The binder, a nanobody, covers a patch of a GyrI-like small molecule binding domain-containing protein made up of a helical stretch, the acidic loop that follows it and the aromatic end of the chain.

Target sequence: MILYHVTTDESLDNILKEGLKPLIGQRSEKIEEHPAVYLFPTIDDLTDALYGWLGNEFEDYEGDLHTLKVDIPDNFKVEKTCEYEVCSYKPIPPEYIAYLRKEYF

Starting nanobody: QVQLVESGGGLVQAGDSLRLSCAASGRTVSDAHNGWFRQALGKEREFVAVIRRKTGKTYYTDSVKGRFTISRDNAKNTVYLQMNSLKPEDTAVYYCARYEKRGFLVSREASEWDYWGQGTQVTVSS

Here is the predicted structure of the unmutated complex.
């Protein structure tokens, strides 16, 4: 199953070396939110998010955004959070993660 | 209310340089993304370059990278396109445009851009 993740210059090397770890967002207003890794089912879902709600968080970010391809085994459990997003409550090892592209605006 | 007025087009020889200007009124150039598109005869309007609001980061279509430079002068409220090493295939009407939508990405589709100038003709003879 192929999914997508977007990250910053600052996080890129750590994710490629150590994988994606479930985290609670430090700016999240959701008190009962569980630690999770959030992923996009398609490149179009990620692209739409970068035009809107997700991209708004990076509107003035001076670095580059990078899209990662996350190729997980069929038996790796992910849960649909909405139509355009899934999550994993378990760490995603770096073996499943590959660099795809830099996001140009 | 918002007006964009291009100038600086003309007839030049291959290898020449031109600088296009886009004078904006009604709104500040640094508060939105500004870009240049071009339309060759019989073709659709195509993306050329963009300069990002506030940060001033730039992006170019592949065919103009290294030859064209987009810039802005906030004091004059003007966006520029410096075009060097011009080729006959650069012949087109050049339009400046303003993109006010939020988000990280800026669409390269002309239909998503909010305000347009009238265009200025650039003709590059061989």
């Amino acid at each position: 199953m192929i999914l997508y993740h977007v990250t910053t210059d600052e996080s890129l090397d750590n994710i490629l070396k150590e994988g994606l770890k479930p985290l609670i967002g430090q700016r999240s207003e959701k008190i009962e939110e569980h630690p999770a890794v959030y992923l996009f089912p398609t490149i179009d879902d990620l692209t739409d998010a970068l035009y809107g709600w997700l991209g708004n968080e990076f509107e003035d970010y001076e670095g580059d955004l990078h899209t990662l391809k996350v190729d997980i085994p069929d038996n790796f459990k992910v849960e649909k959070t909405c139509e355009y997003e899934v999550c994993s409550y378990k760490p995603i090892p770096p073996e499943y993660i590959a660099y795809l592209r830099k996001e140009y605006f | 209310q918002v007006q964009l007025v291009e100038s600086g087009g003309g007839l030049v020889q291959a290898g020449d340089s031109l600088r296009l200007s886009c004078a904006a009124s009604g709104r500040t150039v640094s508060d939105a993304h500004n870009g240049w598109f071009r339309q060759a005869l019989g073709k659709e309007r195509e993306f050329v370059a963009v300069i990002r609001r506030k940060t001033g980061k730039t992006y170019y279509t592949d065919s103009v990278k290294g030859r064209f430079t987009i810039s802005r002068d906030n004091a004059k409220n003007t966006v520029y396109l410096q075009m060097n090493s011009l080729k006959p295939e650069d012949t087109a009407v050049y339009y400046c445009a303003r993109y006010e939508k939020r988000g990280f990405l800026v669409s390269r589709e002309a239909s998503e851009w909010d305000y347009w100038g009238q265009g200025t003709q650039v003709t590059v003879s061989s």

Residues are numbered sequentially along each chain, without an antibody scheme. The nanobody's CDR2 loop lies along target Glu59 to Asp64, its CDR3 loop covers the stretch from target Thr47 to Phe58, and both reach the target's terminal Phe105. All structures and binding effects here come from computation, and none has been measured. Each step applies one mutation to the best design so far, called the reference.

## Step 1: threonine 58 to arginine

Once threonine 58 is changed to arginine in CDR2, the predicted interaction with the target weakens. Binder Thr58 has no lasting target contact, so no lost interaction explains why the variant cannot be placed reliably. Threonine stays.

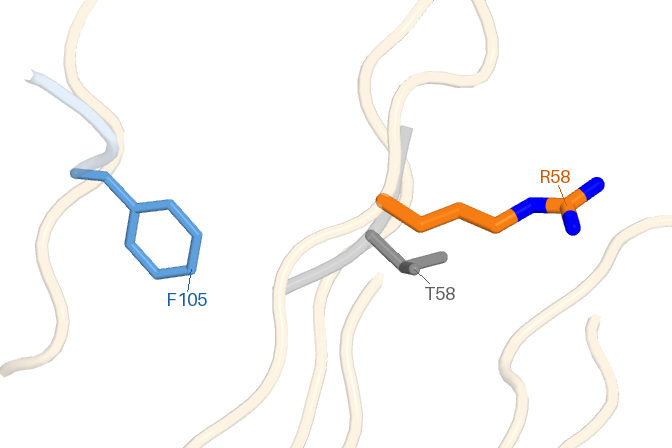
Threonine 58 to arginine near target Phe105, with the old side chain in gray, the new one in orange and the target in blue. These views use one predicted model apiece and draw its polar contacts as dashes; the discussion ignores those that don't recur across predictions.

## Step 2: tyrosine 99 to arginine

The binder is altered by mutating tyrosine 99 to arginine in CDR3. Its predicted grip is thereby greatly loosened. Binder Tyr99 only grazes target Tyr51, yet the variant has no dependable binding position. The ring may support the shape of CDR3, though the contacts do not show this. Tyrosine is kept.

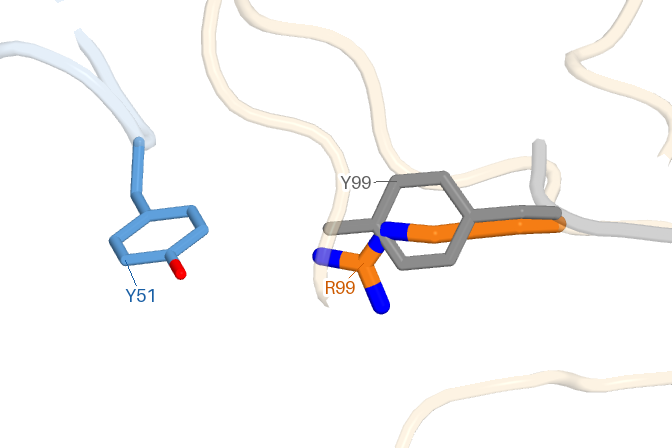
Tyrosine 99 to arginine, beside target Tyr51.

## Step 3: arginine 52 to tyrosine

Carrying arginine 52 to tyrosine in CDR2, the modelled complex appears far less stable than the reference. Binder Arg52 lightly touches target Glu59 and Phe105, while the variant's placement is uncertain. A flexible, positive side chain plausibly fits between an acid and an aromatic ring better than a rigid, neutral one. The mutation is dropped.

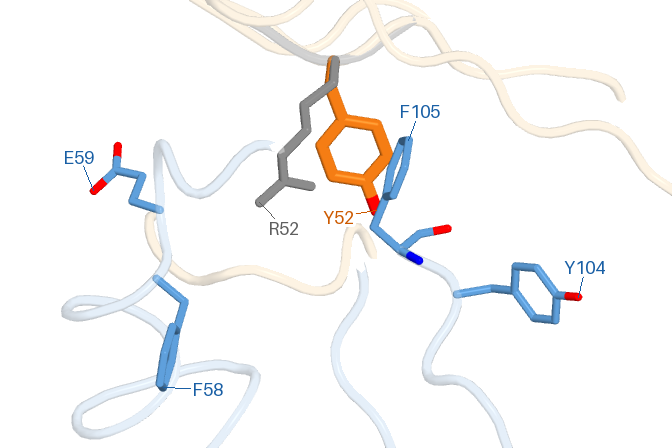
Arginine 52 to tyrosine, laid onto the reference pose among target Phe58, Glu59, Tyr104 and Phe105.

## Step 4: serine 107 to leucine

Once serine 107 is changed to leucine in CDR3, the computed interaction weakens. Binder Ser107 rests against target Tyr51, and with leucine no clear arrangement of the complex emerges. Leucine often pairs well with aromatic rings, so the difficulty here may be a lack of room. Serine remains.

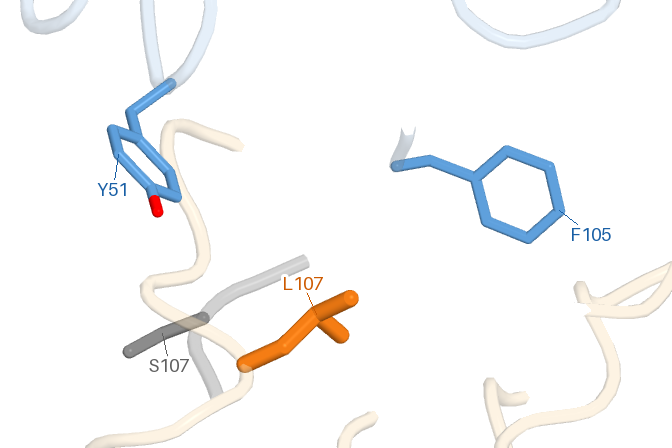
Serine 107 to leucine, overlaid on the reference pose with target Tyr51 and Phe105.

## Step 5: tyrosine 59 to leucine

The binder is altered by mutating tyrosine 59 to leucine in CDR2. Its predicted grip is thereby tightened. Both side chains lie against target Tyr104 and Phe105. Since the partners are unchanged, the gain probably reflects a better fit of the smaller, nonpolar leucine to these rings. The variant with Leu59 becomes the reference.

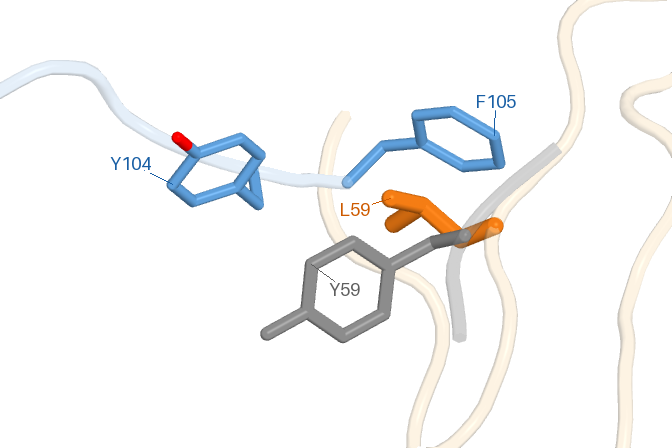
Tyrosine 59 to leucine, next to target Tyr104 and Phe105.

## Step 6: lysine 54 to leucine

Carrying lysine 54 to leucine in CDR2, the modelled complex appears much less stable than the reference. Binder Lys54 only brushes target Asp60, but the variant finds no convincing position on the target. Charges attract without close contact, so the lysine may help draw CDR2 toward the acidic loop. It is retained.

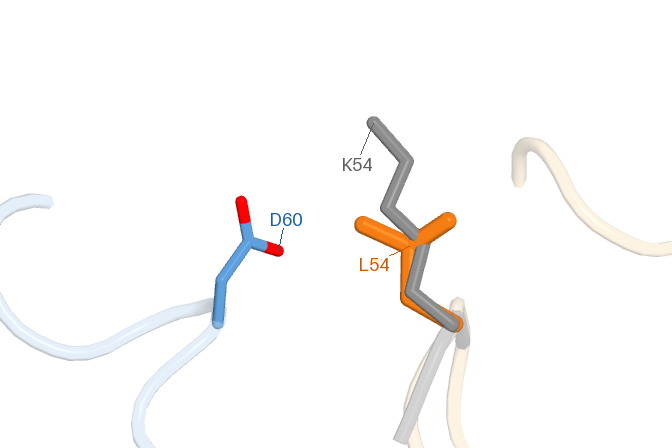
Lysine 54 to leucine, shown with target Asp60.

## Step 7: arginine 108 to aspartate

Once arginine 108 is changed to aspartate in CDR3, the interaction is predicted to weaken. In the reference, binder Arg108 donates a hydrogen bond to the backbone of target Phe105, whereas aspartate keeps no regular contact. It is shorter, cannot donate that bond and may be repelled by the carboxylate ending the target chain. Arginine stays.

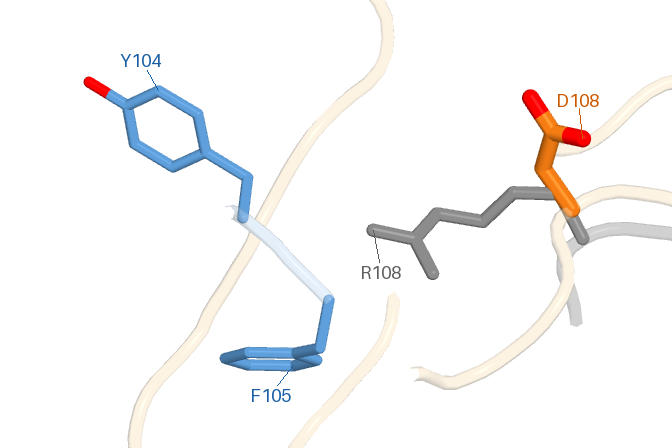
Arginine 108 to aspartate, near target Tyr104 and Phe105.

## Step 8: arginine 53 to glycine

The binder is altered by mutating arginine 53 to glycine in CDR2, and its computed grip loosens. Binder Arg53, paired with target Glu59 at the start, forms a salt bridge with target Asp60 in the current reference. Glycine has no side chain and makes no sustained contact. The lost charge pair is the likely cost, and the reference stands.

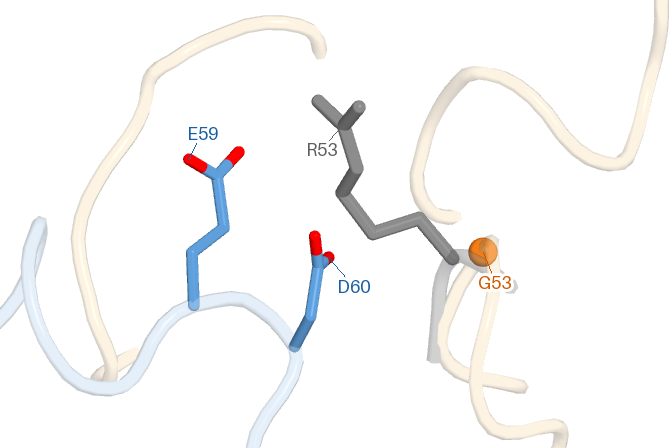
Arginine 53 to glycine, alongside target Glu59 and Asp60.

## Step 9: arginine 52 to isoleucine

Carrying arginine 52 to isoleucine, the modelled complex appears far less stable than the reference. Binder Arg52 now hydrogen-bonds from CDR2 to the backbone of target Glu59 and leans on target Phe105. The variant cannot be positioned with confidence. Isoleucine offers nonpolar surface but no charge or side-chain donor, which suggests that packing alone is insufficient here. It is not adopted.

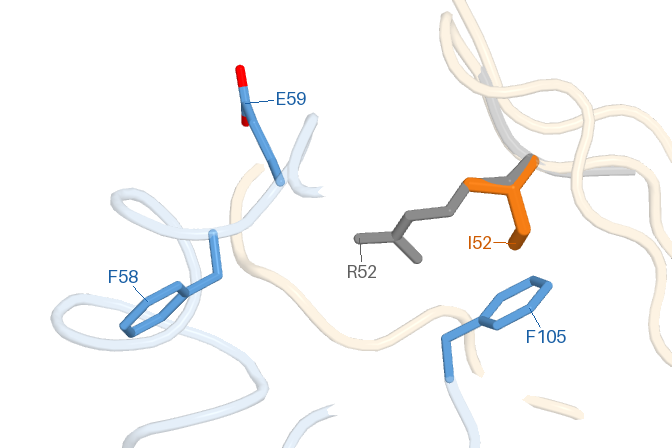
Arginine 52 to isoleucine, laid onto the reference pose with target Phe58, Glu59 and Phe105.

## Step 10: arginine 52 to tyrosine

Once arginine 52 to tyrosine is introduced, this time in the binder bearing Leu59, the predicted interaction weakens sharply. No reliable arrangement replaces the arginine's contacts with target Glu59 and Phe105. Together with steps 3 and 9, this points to a need for arginine's combination of reach, charge and hydrogen bonding. Binder Arg52 is kept.

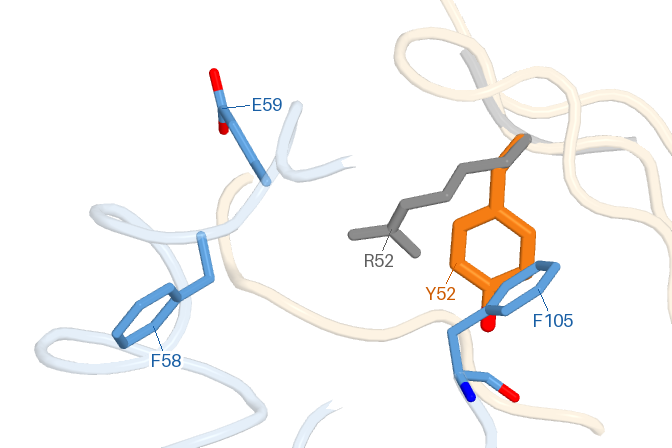
Arginine 52 to tyrosine, superimposed on the reference pose by target Phe58, Glu59 and Phe105.

## Step 11: phenylalanine 104 to asparagine

The binder is altered by mutating phenylalanine 104 to asparagine in CDR3. Its predicted grip is thereby loosened a great deal. Binder Phe104 nestles among target Gly55, Phe58, Leu65, Glu103 and Phe105, while its backbone hydrogen-bonds to those of target Leu50 and Gly55. The variant has no well-defined binding mode, presumably because a small polar amide fills this largely hydrophobic pocket poorly. The mutation is discarded.

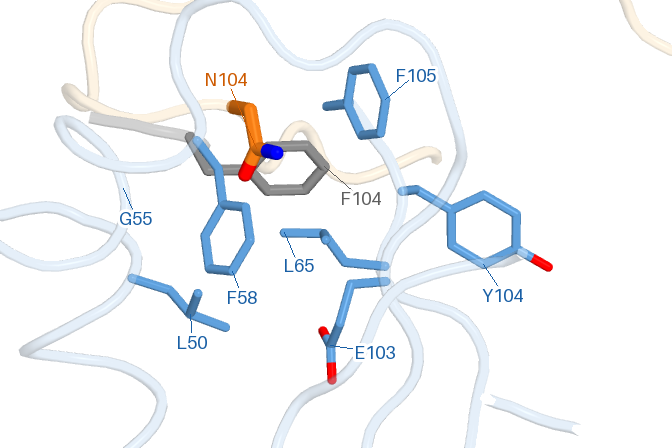
Phenylalanine 104 to asparagine, among target Leu50, Gly55, Phe58, Leu65, Glu103, Tyr104 and Phe105.

## Step 12: phenylalanine 104 to leucine

Carrying phenylalanine 104 to leucine, the computed complex appears far less stable than the reference. Leucine preserves hydrophobic character where the ring meets target Phe58 and Leu65, yet this variant also lacks a trustworthy placement. The pocket seems to require the volume or flat face of an aromatic ring as well. The reference is unchanged.

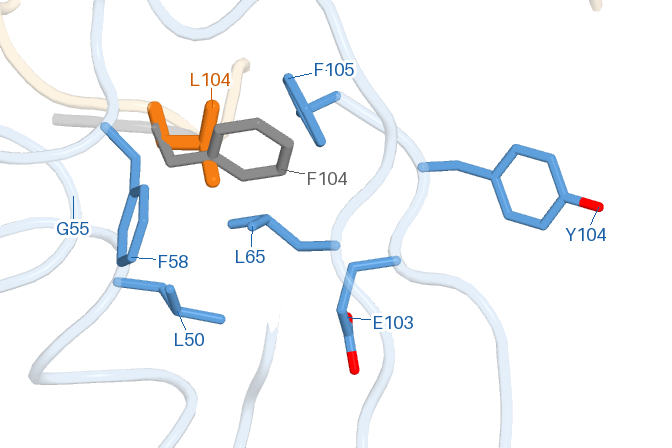
Phenylalanine 104 to leucine, with target residues including Phe58, Leu65 and Phe105.

## Step 13: arginine 102 to glycine

Once arginine 102 is changed to glycine in CDR3, the predicted interaction strengthens. Binder Arg102 presses against target Asn56 and Glu59 and forms a salt bridge with the latter. Glycine merely skims those residues and target Tyr51, but its neighbour, binder Gly103, gains a backbone hydrogen bond to target Glu59. Less bulk and more backbone freedom may let the loop settle well enough to outweigh the lost salt bridge. Gly102 joins Leu59 in the reference.

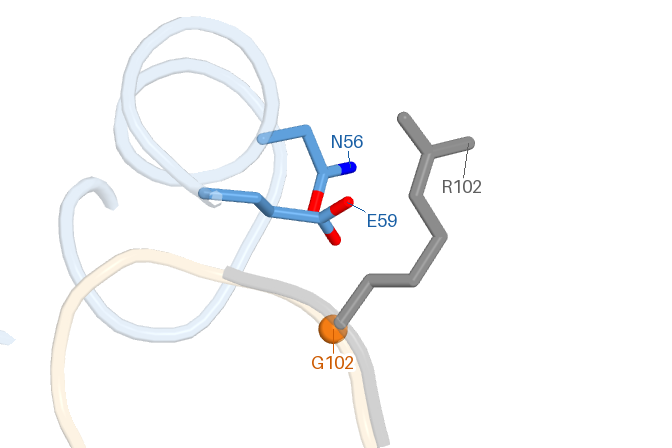
Arginine 102 to glycine, beside target Asn56 and Glu59.

## Step 14: phenylalanine 104 to tryptophan

The binder is altered by mutating phenylalanine 104 to tryptophan. Its modelled grip is thereby tightened. Binder Trp104 preserves the backbone hydrogen bonds to target Leu50 and Gly55 and all of phenylalanine's packing partners, and it also reaches target Tyr104. The larger ring probably fills the pocket more completely, consistent with the results for the smaller asparagine and leucine. Trp104 is carried forward.

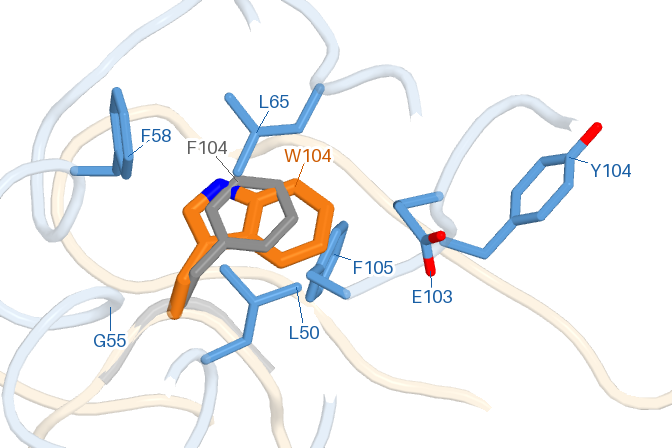
Phenylalanine 104 to tryptophan, amid target Leu50, Gly55, Phe58, Leu65, Glu103, Tyr104 and Phe105.

## Step 15: serine 107 to alanine

Carrying serine 107 to alanine in CDR3, the modelled complex appears about as stable as the reference. Binder Ser107 now makes only glancing contact with target Tyr51, and alanine does the same. Given the leucine result in step 4, small size seems to matter more than the hydroxyl group. The reference keeps serine.

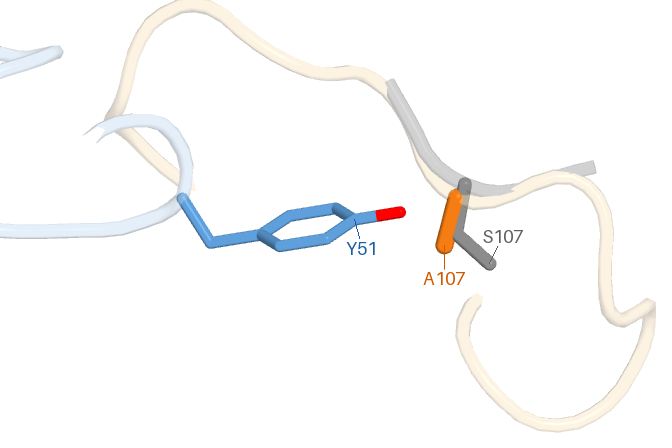
Serine 107 to alanine, next to target Tyr51.

## Step 16: valine 29 to isoleucine

Once valine 29 is changed to isoleucine in CDR1, the predicted interaction persists essentially unaltered. Neither side chain has a consistent target contact, and a conservative change away from the interface would be expected to do little. Valine stays.

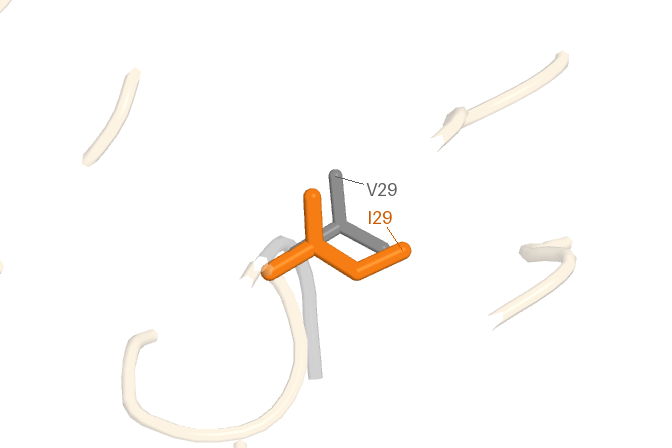
Valine 29 to isoleucine, with no target residue close enough to be drawn.

## Step 17: glycine 103 to tyrosine

The binder is altered by mutating glycine 103 to tyrosine in CDR3. Its predicted grip becomes far looser. The backbone of binder Gly103 hydrogen-bonds to target Asn56, while the variant's position is left unresolved. The loop runs close to the target helix here, so a bulky ring may clash or displace the adjacent binder Trp104. Glycine is retained.

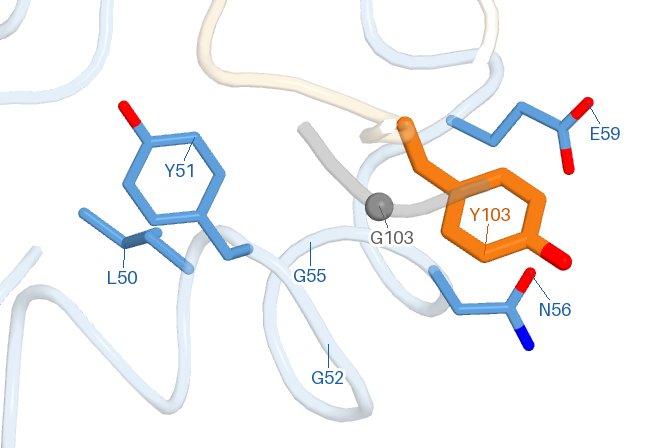
Glycine 103 to tyrosine, facing target Leu50, Tyr51, Gly52, Gly55, Asn56 and Glu59.

## The resulting design

The best design overall is the reference from step 14, which combines tyrosine 59 to leucine, arginine 102 to glycine and phenylalanine 104 to tryptophan. It is predicted to bind far better than the starting nanobody, although confidence in the modelled interface is only moderate.

Final nanobody: QVQLVESGGGLVQAGDSLRLSCAASGRTVSDAHNGWFRQALGKEREFVAVIRRKTGKTLYTDSVKGRFTISRDNAKNTVYLQMNSLKPEDTAVYYCARYEKGGWLVSREASEWDYWGQGTQVTVSS

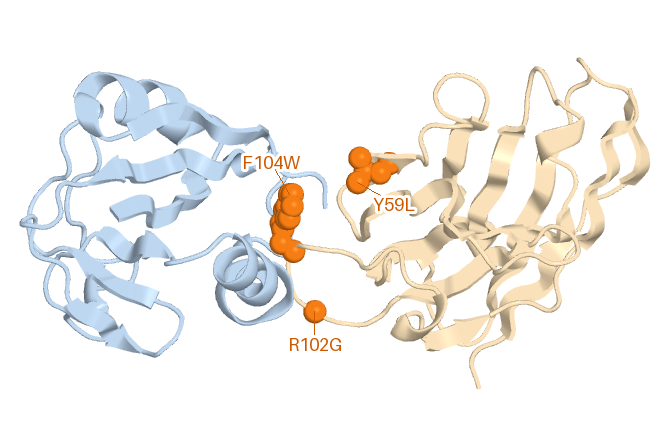
The whole final complex, with the target in pale blue, the binder in pale orange and the side chains that differ from the start as orange spheres.

## What this target wants from a binder

In CDR3, the predictions favor a large aromatic residue at binder position 104, with tryptophan the best of those tried, seated among target Phe58, Leu65, Tyr104 and Phe105. They also favor small residues nearby: glycine at binder 102 and 103, and serine or alanine at 107. Binder Leu105 adds packing and a backbone hydrogen bond along the helix, and binder Val50 and Val106 cover target Phe105, though these positions are untested. At binder 59, leucine is preferred to tyrosine against the target's terminal rings.

Around this hydrophobic core, the predictions favor positive side chains: binder Arg52, Arg53 and Lys54 toward the acidic loop, and binder Arg108 at the end of the target chain. Binder Lys57, also untested, pairs with target Asp64. A salt bridge is not always worth keeping, as binder position 102 shows.

The modelled results argue against removing the positive charge at binder 52, 53, 54 or 108, putting a smaller, nonaromatic residue at 104, or adding bulk at 103 or 107. They also disfavor arginine at binder 58 and 99, even though the original residues there have little or no contact with the target.